# Fitting an antibody to a D-alanyl carrier protein

The target was a D-alanyl carrier protein from Lachnospiraceae: MKEDILEILAELCEDEVVKEEEDVELFESGLLDSMAYLELLMEIETRLGITISPSEVSKDDINTPAKFVEFVMNKA

The starting binder was an antibody Fv: VH: EVQLVESGGGLVQPGGSLRLSCAASGFDINKDIIHWVRQAPGKGLEWVAYILGLPRFTDYADSVKGRFTISADTSKNTAYLQMNSLRAEDTAVYYCARLGPPLRRRSNEPYYYWGQGTLVTVSS VL: DIQMTQSPSSLSASVGDRVTITCRASQDISDALAWYQQKPGKAPKLLIYSASDLASGVPSRFSGSGSGTDFTLTISSLQPEDFATYYCQQYMQLPLTFGQGTKVEIK

Predicted complex (target, then binder):
């Protein structure tokens, strides 16, 4: 589960750093943008069957790989 | 071949309603994000709304929130923009579009597509 | 909301000229910027994405540069089919926002 979430995140960020640096800031660093984030949520639903509403999450709650993984796993 | 075709534009009085359609072909709207973008005559582009195919969610620009509703019918591969309580400032050409950069780890197929647009005129 | 400001609002140029259009974001958008070309009566056409990546089928005379807040679209040798209006668009955050446009006219 965690490894699958990180793989999807790395694909959308187009950078493997998210698998290595669990505290890297995803939006301020430019690793994610709003379009990539929407695609990330689509991939999480498609590949993992986990539904996340774009409006239920603030950036502060998911702005690092560690926080994003924790959020997705709590929704599972 | 990817194609987006808008329809349903026309003349409507202030306070009226209109429903636009965005018929998609060459891809499954349930696996994509459809945006509506409008352009007032002689003006620039303004983002209006998106619908996320799966999971099915929507969001809107503040200028239309509460008045416009975006939806989809997957059996027809078509998105809709229901526009209620129309105002003169809603007069524009309305485009549906796939927006977003290609991702290195996904297909290199281009996914930036715009329809031809449909004109909505809100006038007495 | 992120405001996108283009400069100039319009310009006149001759075929063969080098044309430069700038776009400034009100806050850091990294490289989450697209450039579009729009001709009268037509939908916008993507030229550049991720600030500098050329879209498929777009001539190599078009190029983009920049990161953060300051971005540039360059046409190295203007052709007759390049007379159009050009828009930048940020996609770092919602709402998606566009510059006001730059109209490129024949001199």
């Amino acid at each position: 589960m965690k490894e699958d979430i990180l793989e999807i995140l790395a694909e959308l960020c187009e950078d493997e750093v998210v698998k290595e640096e669990e505290d890297v800031e995803l939006f301020e660093s430019g690793l994610l943008d709003s379009m990539a984030y929407l695609e990330l949520l689509m991939e999480i639903e498609t590949r993992l069957g986990i539904t996340i509403s774009p409006s239920e999450v603030s950036k502060d709650d998911i702005n690092t790989p560690a926080k994003f993984v924790e959020f997705v796993m709590n929704k599972a | 071949e990817v194609q987006l075709v808008e329809s349903g534009g026309g003349l409507v009085q202030p306070g009226g309603s209109l429903r636009l359609s965005c018929a998609a072909s060459g891809f499954d709207i349930n696996k994509d994000i459809i945006h509506w973008v409008r352009q007032a005559p002689g003006k620039g582009l303004e983002w209006v709304a998106y619908i996320l195919g799966l999971p099915r969610f929507t969001d809107y620009a503040d200028s239309v929130k509460g008045r416009f509703t975006i939806s989809a019918d997957t059996s027809k591969n078509t998105a809709y923009l229901q526009m209620n309580s129309l105002r003169a400032e809603d007069t524009a050409v309305y485009y549906c579009a796939r927006l977003g950069p290609p991702l290195r780890r996904r297909s290199n197929e281009p996914y930036y597509y715009w329809g031809q647009g449909t004109l909505v005129t809100v006038s007495s | 909301d992120i405001q996108m400001t283009q400069s100039p609002s319009s310009l006149s140029a001759s075929v063969g000229d080098r044309v430069t259009i700038t776009c400034r974001a009100s806050q850091d958008i990294s490289d989450a910027l697209a450039w579009y070309q729009q001709k009268p009566g037509k939908a916008p056409k993507l030229l550049i994405y991720s600030a500098s990546d050329l879209a498929s089928g777009v001539p190599s005379r078009f190029s983009g540069s920049g990161s953060g807040t300051d971005f540039t679209l360059t046409i190295s040798s203007l052709q007759p089919e390049d007379f159009a209006t050009y828009y930048c668009q940020q996609y770092m955050q919602l709402p998606l926002t566009f510059g006001q446009g730059t109209k490129v006219e024949i001199k």

The site combined exposed hydrophobic residues, Met35, Leu38 and Met42, with acids including Glu14, Asp33 and Glu39. Heavy CDR2 covered Leu38, Met42 and the stretch from Thr51 to Pro54. Heavy CDR3 reached toward the glutamates, while light CDR3 lay against Asp33, Ser34 and Met35.

Antibody residues are always marked heavy or light, and unmarked residues belong to the target. Numbering runs sequentially along each chain. Each round altered the parent sequence, meaning the best design up to that point. All structures and outcomes came from computation, and none was measured by experiment.

## The heavy loops and light CDR3

In round 1, with heavy R104S/Y111L, the predicted verdict for binding was a large impairment. Heavy Arg104 had formed a salt bridge and a backbone hydrogen bond with Glu14, while heavy Tyr111 only grazed Glu39. Serine cannot supply that charge pairing, but the variant could not be placed reliably, leaving its contacts unknown.

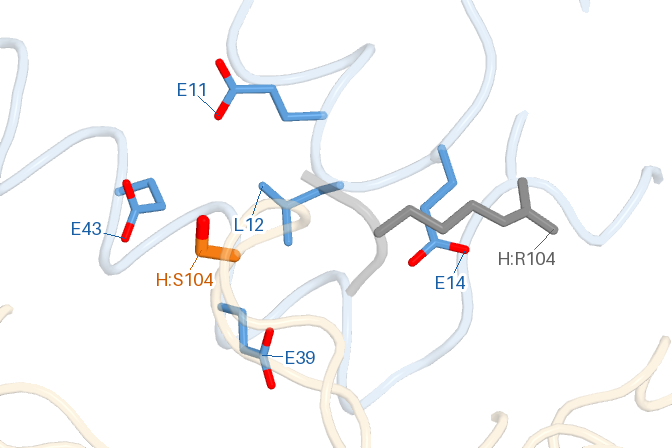
Heavy R104S overlaid on the parent pose near Glu14 and Glu39, with the old side chain gray, the new one orange and target residues blue. In every panel, a dashed line is a polar contact in that particular model; some don't hold up in repeat predictions, and the text doesn't count them.

When round 2 introduced heavy R104N and light M92R, modelled binding was greatly weakened. Heavy Asn104 let go of Glu14. Light Arg92 kept the backbone pairing with Ser34 and added a hydrogen bond to the Phe27 backbone, but lost methionine's packing on Asp33. Either loss could have outweighed the gain.

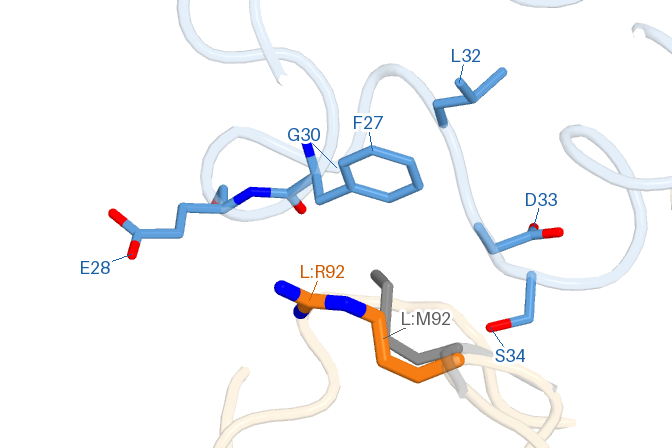
Light M92R beside Phe27, Asp33 and Ser34.

Putting heavy G53L and light L94K into the binder in round 3 made predicted affinity fall sharply. The original residues had only brushed Met42 and Ser34, respectively, and no dependable pose emerged, so contacts did not explain the result. The heavy loop may have needed glycine's small size or flexibility.

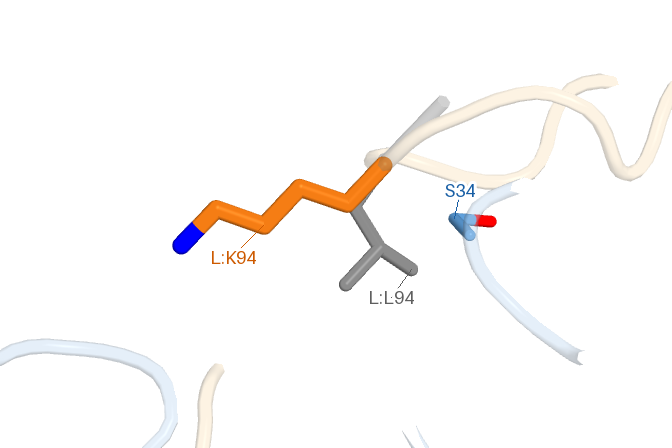
Light L94K overlaid on the parent pose near Ser34.

For heavy Y50L with light Y91K, in round 4, the computed verdict was impairment. Heavy Leu50 still rested on Leu38. Light Tyr91, however, had packed against Asp33 and Met35 and hydrogen-bonded to Ser34 through its backbone, whereas lysine hardly reached them. Some heavy-chain packing on Met42, Glu45 and Thr51 also disappeared, suggesting a wider loosening.

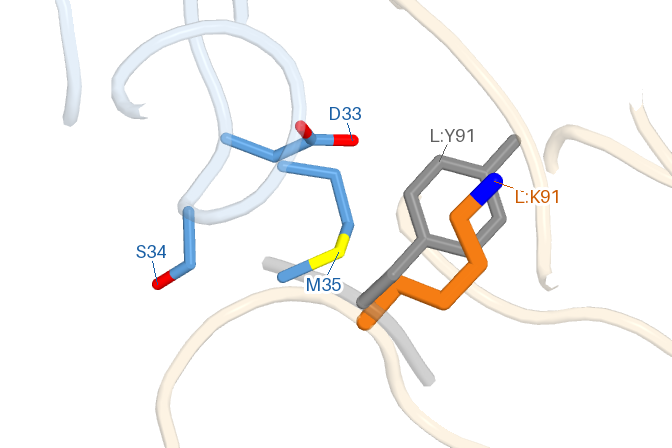
Light Y91K beside Asp33, Ser34 and Met35.

## The rim of the site

When heavy K31R and light S30Y entered the parent sequence in round 5, predicted binding was essentially unchanged. Heavy Arg31, like the lysine, only skimmed the target. Light Tyr30 went further than serine, covering Glu28, Ser29 and Gly30 and hydrogen-bonding to the Glu28 backbone. Lost heavy-chain packing on Thr51 may have offset this.

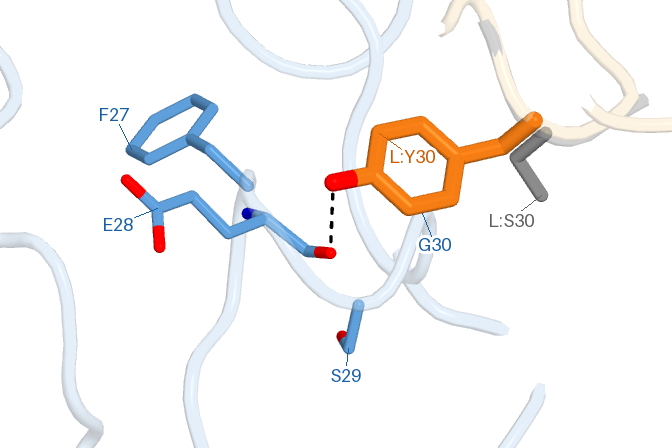
Light S30Y beside Glu28, Ser29 and Gly30.

With heavy P55D and light L94P in round 6, expected affinity dropped steeply. Heavy Pro55 had nestled against Glu45 and Thr51, so aspartate there would put one negative charge beside another. Light Leu94 had made little contact, though proline could have distorted its loop. Both explanations remained tentative because the variant had no reliable pose.

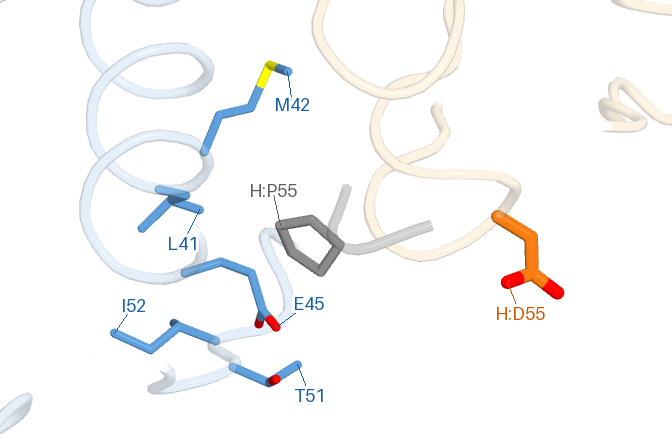
Heavy P55D overlaid on the parent pose near Glu45 and Thr51.

Round 7 brought heavy N30M/R105H, and the predicted verdict was no real change. Heavy position 30 stayed at the fringe of Met42. Heavy Arg105 had touched Glu11 and formed a salt bridge with Glu16, while histidine leaned on Leu12 and Glu39 instead. That salt bridge appeared replaceable, and the starting design remained the parent sequence.

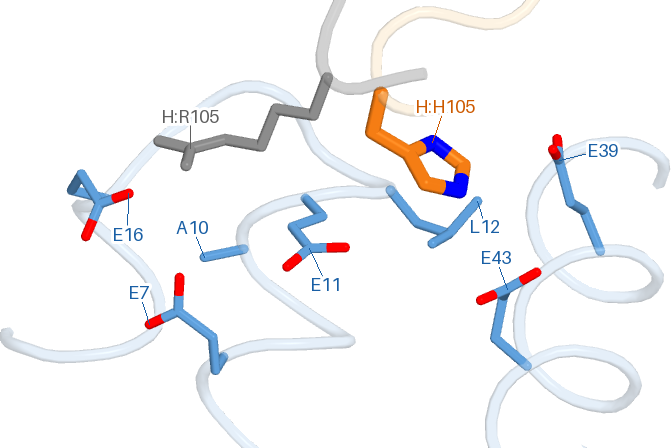
Heavy R105H among Glu11, Leu12, Glu16 and Glu39.

## Around Met35, Met42 and Lys59

When round 8 introduced heavy L99F and light Q93D, modelled binding improved. Heavy Phe99 packed against Met35, which leucine had scarcely reached. Light Asp93 turned a marginal contact with Lys59 into a salt bridge. Aromatic rings suit methionine's polarizable sulfur, and an acid suits this positive spot on a largely acidic target, so either could have helped. Both changes were carried forward.

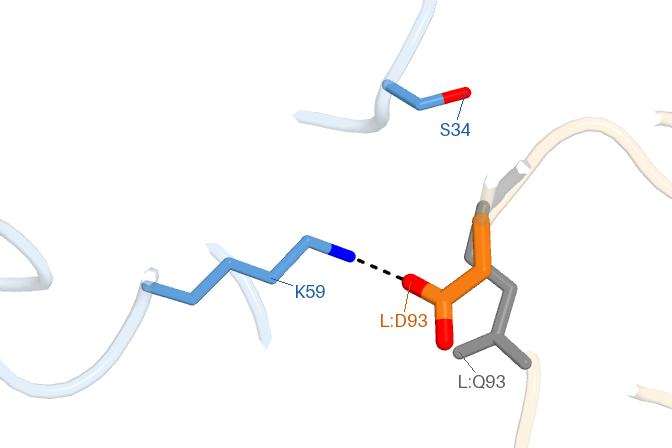
Light Q93D beside Ser34 and Lys59.

Putting in heavy R104L and light A32G for round 9 lowered predicted affinity. Heavy Leu104 lost arginine's backbone hydrogen bond to Glu14, and light Gly32 gave up a faint contact with Asp33. This was another setback involving a neutral residue at heavy position 104, consistent with a preference for positive charge, although a second change had been present each time.

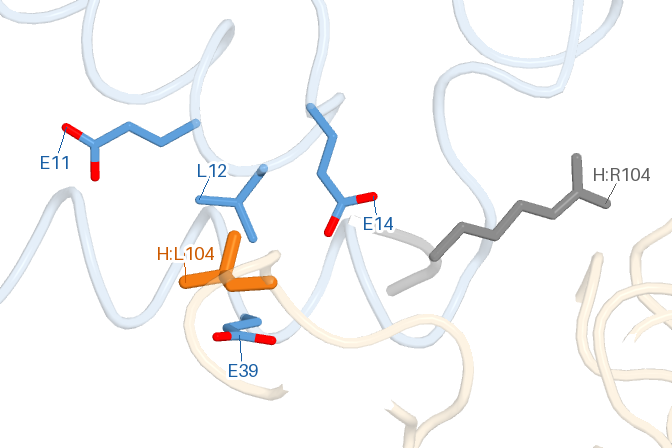
Heavy R104L near Glu11, Glu14 and Glu39, with the parent overlaid on the new pose.

For heavy L52F/L54I in round 10, the computed verdict was severe impairment. Heavy Phe52 spread beyond leucine's contact with Met42 to reach Leu38, Leu41 and Pro54, while heavy Ile54 largely withdrew from Glu45. The wider coverage brought no net benefit, perhaps because the ring crowded the site or isoleucine's branching fitted the loop poorly.

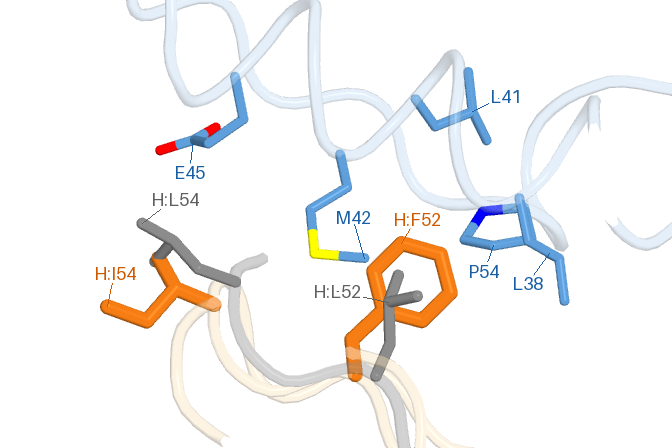
Heavy L52F/L54I beside Leu38, Leu41, Met42, Glu45 and Pro54.

When heavy G100N and light D93Q were introduced in round 11, predicted binding weakened. Heavy Asn100 hardly engaged Glu39, much like the glycine before it. Restoring light Gln93 removed the salt bridge to Lys59, and the backbone of light Met92 lost its bond to that lysine too. This supported a role for the aspartate without isolating it.

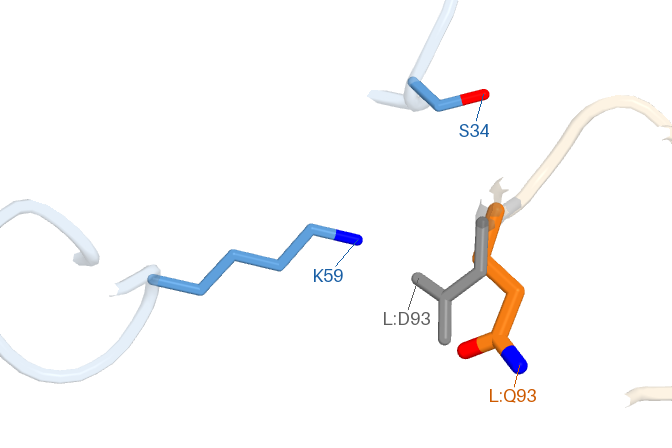
Light D93Q beside Ser34 and Lys59.

With light M92L/L94Q in round 12, expected affinity held, and the parent sequence stayed as it was. Light Leu92 lost packing on Phe27 but kept its Asp33 contact and its backbone bonds to Ser34 and Lys59. Light position 94 remained peripheral. The swap was probably tolerated because those bonds did not require methionine's side chain.

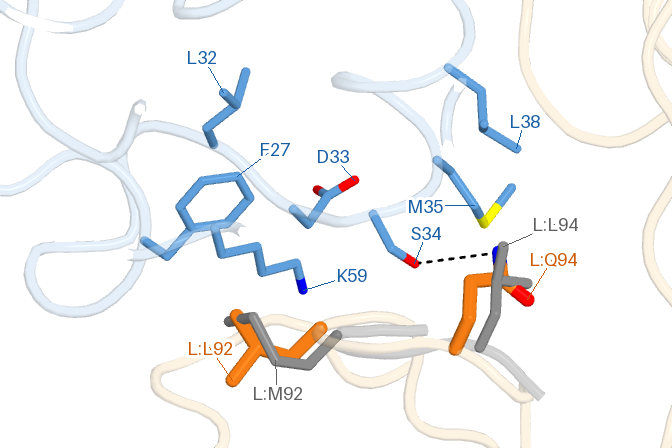
Light M92L/L94Q near Phe27, Asp33, Ser34 and Lys59.

Round 13 paired heavy P101I with light L96K, and the predicted verdict was a major impairment. Both original residues had packed on Met35, with heavy Pro101 also meeting Ala36 and Glu39. Burying a lysine against methionine would probably be costly, but without a trustworthy pose the cause stayed uncertain.

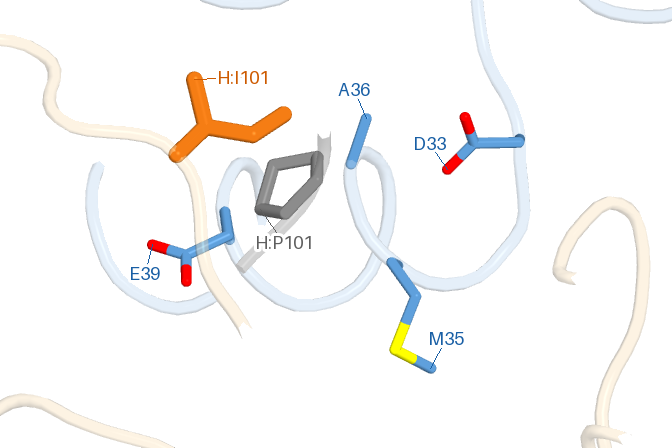
Heavy P101I overlaid on the parent pose near Met35, Ala36 and Glu39.

## The CDR1 loops and the acidic patch

When round 14 introduced heavy K31R and light S30V, modelled binding improved, and both changes were kept. Light Val30 settled against Gly30, which serine had only brushed, while heavy Arg31 stayed marginal near Met42 and Thr46. A compact side chain may have suited this loop better than the tyrosine of round 5, though the parent sequence had also changed since then.

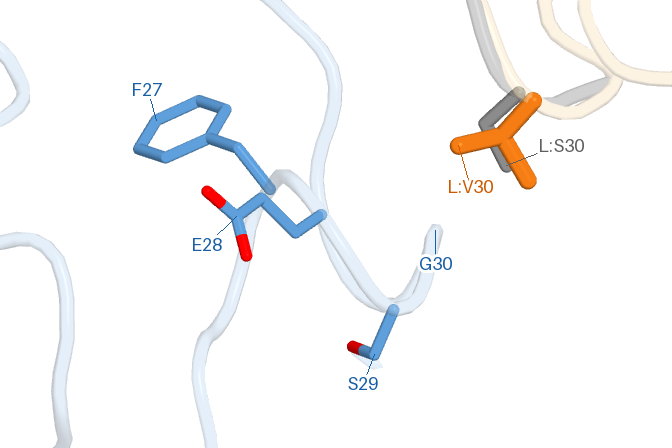
Light S30V beside Ser29 and Gly30.

Putting heavy P101S/P102R into the binder in round 15 raised predicted affinity. Heavy Ser101 traded proline's packing for a hydrogen bond to Glu39. Heavy Pro102 had made no consistent contact, but arginine formed a salt bridge with Asp33, hydrogen-bonded to the backbones of Leu12 and Leu31, and packed against Glu14 and Ala36. Its own backbone also bonded to Glu39.

Proline has no backbone NH, so both replacements added hydrogen-bond donors, a plausible match for this oxygen-rich surface. The pair joined the parent sequence.

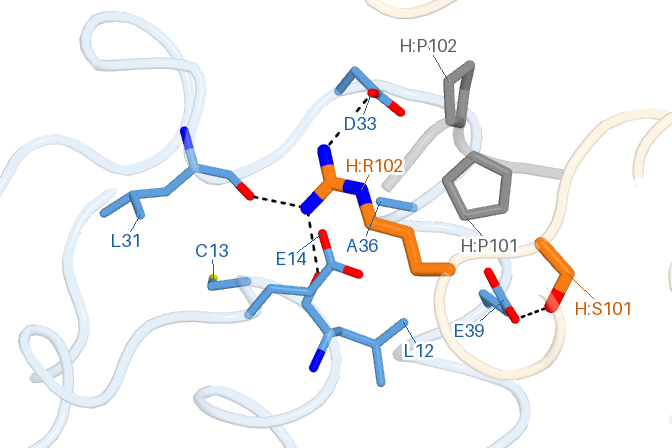
Heavy P101S/P102R near Leu12, Leu31, Asp33 and Glu39, with the parent overlaid on the new pose.

For heavy G100S with light Y91V in round 16, the computed verdict was a large impairment. Light Val91 retained the Ser34 bonds and Met35 packing but lost tyrosine's contact with Asp33. Heavy position 100 still touched little, yet nearby heavy Arg102 lost its hold on Leu12, Glu14 and Ala36. Either change might have unsettled that arginine.

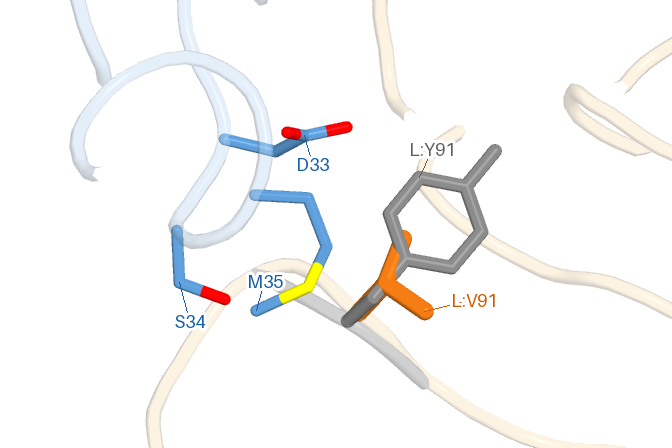
Light Y91V beside Asp33, Ser34 and Met35.

When heavy L103Q/R106L entered in round 17, predicted binding weakened. Heavy Gln103 abandoned leucine's packing on Leu12 and Glu43, and heavy Leu106 removed a positive charge near Glu11 and Glu14. Hydrogen bonds from heavy Ser101 to Glu39 and from heavy Arg102 to Leu12 and Leu31 also vanished, suggesting that the loop worked as a unit.

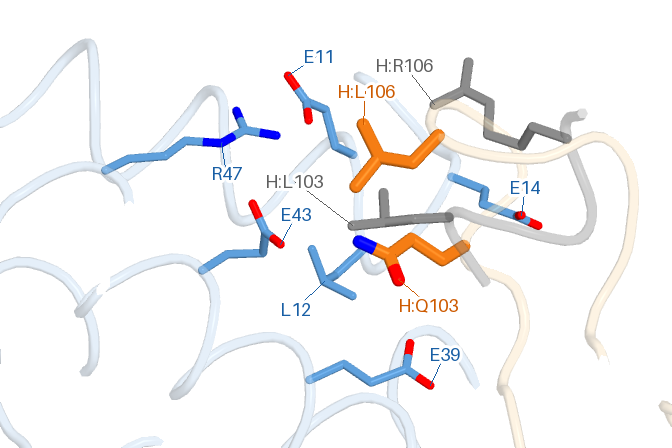
Heavy L103Q/R106L near Glu11, Leu12, Glu14 and Glu43.

With heavy R102P and light A32G in round 18, expected affinity fell sharply. Restoring proline erased the arginine's network, and neighboring contacts with Glu14, Glu39 and Glu43 went too. Light Gly32 lost only a glancing contact with Asp33, making the heavy change the likelier cause, although it was not tested alone.

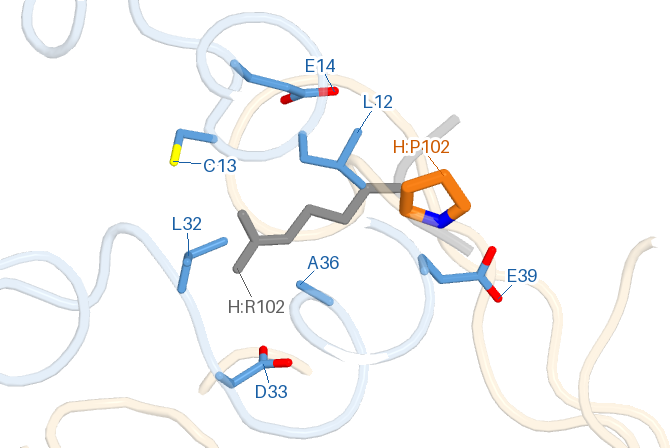
Heavy R102P near Leu12, Glu14, Asp33 and Glu39.

## The whole interface

The best design came from round 15 and was predicted to bind far better than the start. It carried heavy K31R/L99F/P101S/P102R and light S30V/Q93D.

Its sequence was: VH: EVQLVESGGGLVQPGGSLRLSCAASGFDINRDIIHWVRQAPGKGLEWVAYILGLPRFTDYADSVKGRFTISADTSKNTAYLQMNSLRAEDTAVYYCARFGSRLRRRSNEPYYYWGQGTLVTVSS VL: DIQMTQSPSSLSASVGDRVTITCRASQDIVDALAWYQQKPGKAPKLLIYSASDLASGVPSRFSGSGSGTDFTLTISSLQPEDFATYYCQQYMDLPLTFGQGTKVEIK

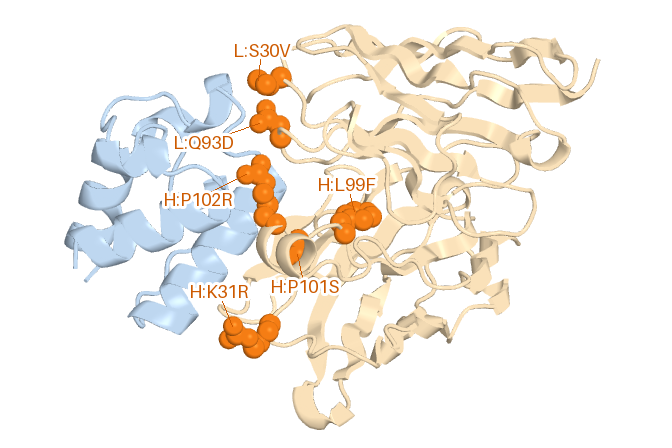
The final complex, with the target pale blue, the binder pale orange and side chains that differ from the start shown as orange spheres.

## What this target wants from a binder

The predictions favored a hydrophobic center with well-placed charges around it. Heavy Phe99, light Tyr91 and light Leu96 surrounded Met35. Heavy Ile33, Tyr50 and Leu52 covered the Leu38 and Met42 patch, and heavy Leu54, Pro55 and Phe57 extended the packing over Glu45 and Thr51 through Pro54. At the rim, compact light Val30 rested on Ser29 and Gly30.

On the polar side, the favored arrangement had a small hydrogen-bond donor at heavy 101 for Glu39, arginine at heavy 102 for Asp33 and nearby backbone oxygens, and a supporting leucine at heavy 103. An acid at light 93 met Lys59, while the backbones of light 91 and 92 held Ser34.

Because changes came in pairs, the lessons for single positions are inferences. The predictions favored keeping light Tyr91, the glycines at heavy 53 and 100, and heavy Arg104, even though that arginine made no steady contact in the final model. They argued against an acid facing Glu45, a lysine beside Met35, extra bulk at heavy 52 combined with isoleucine at heavy 54, and proline at heavy 102.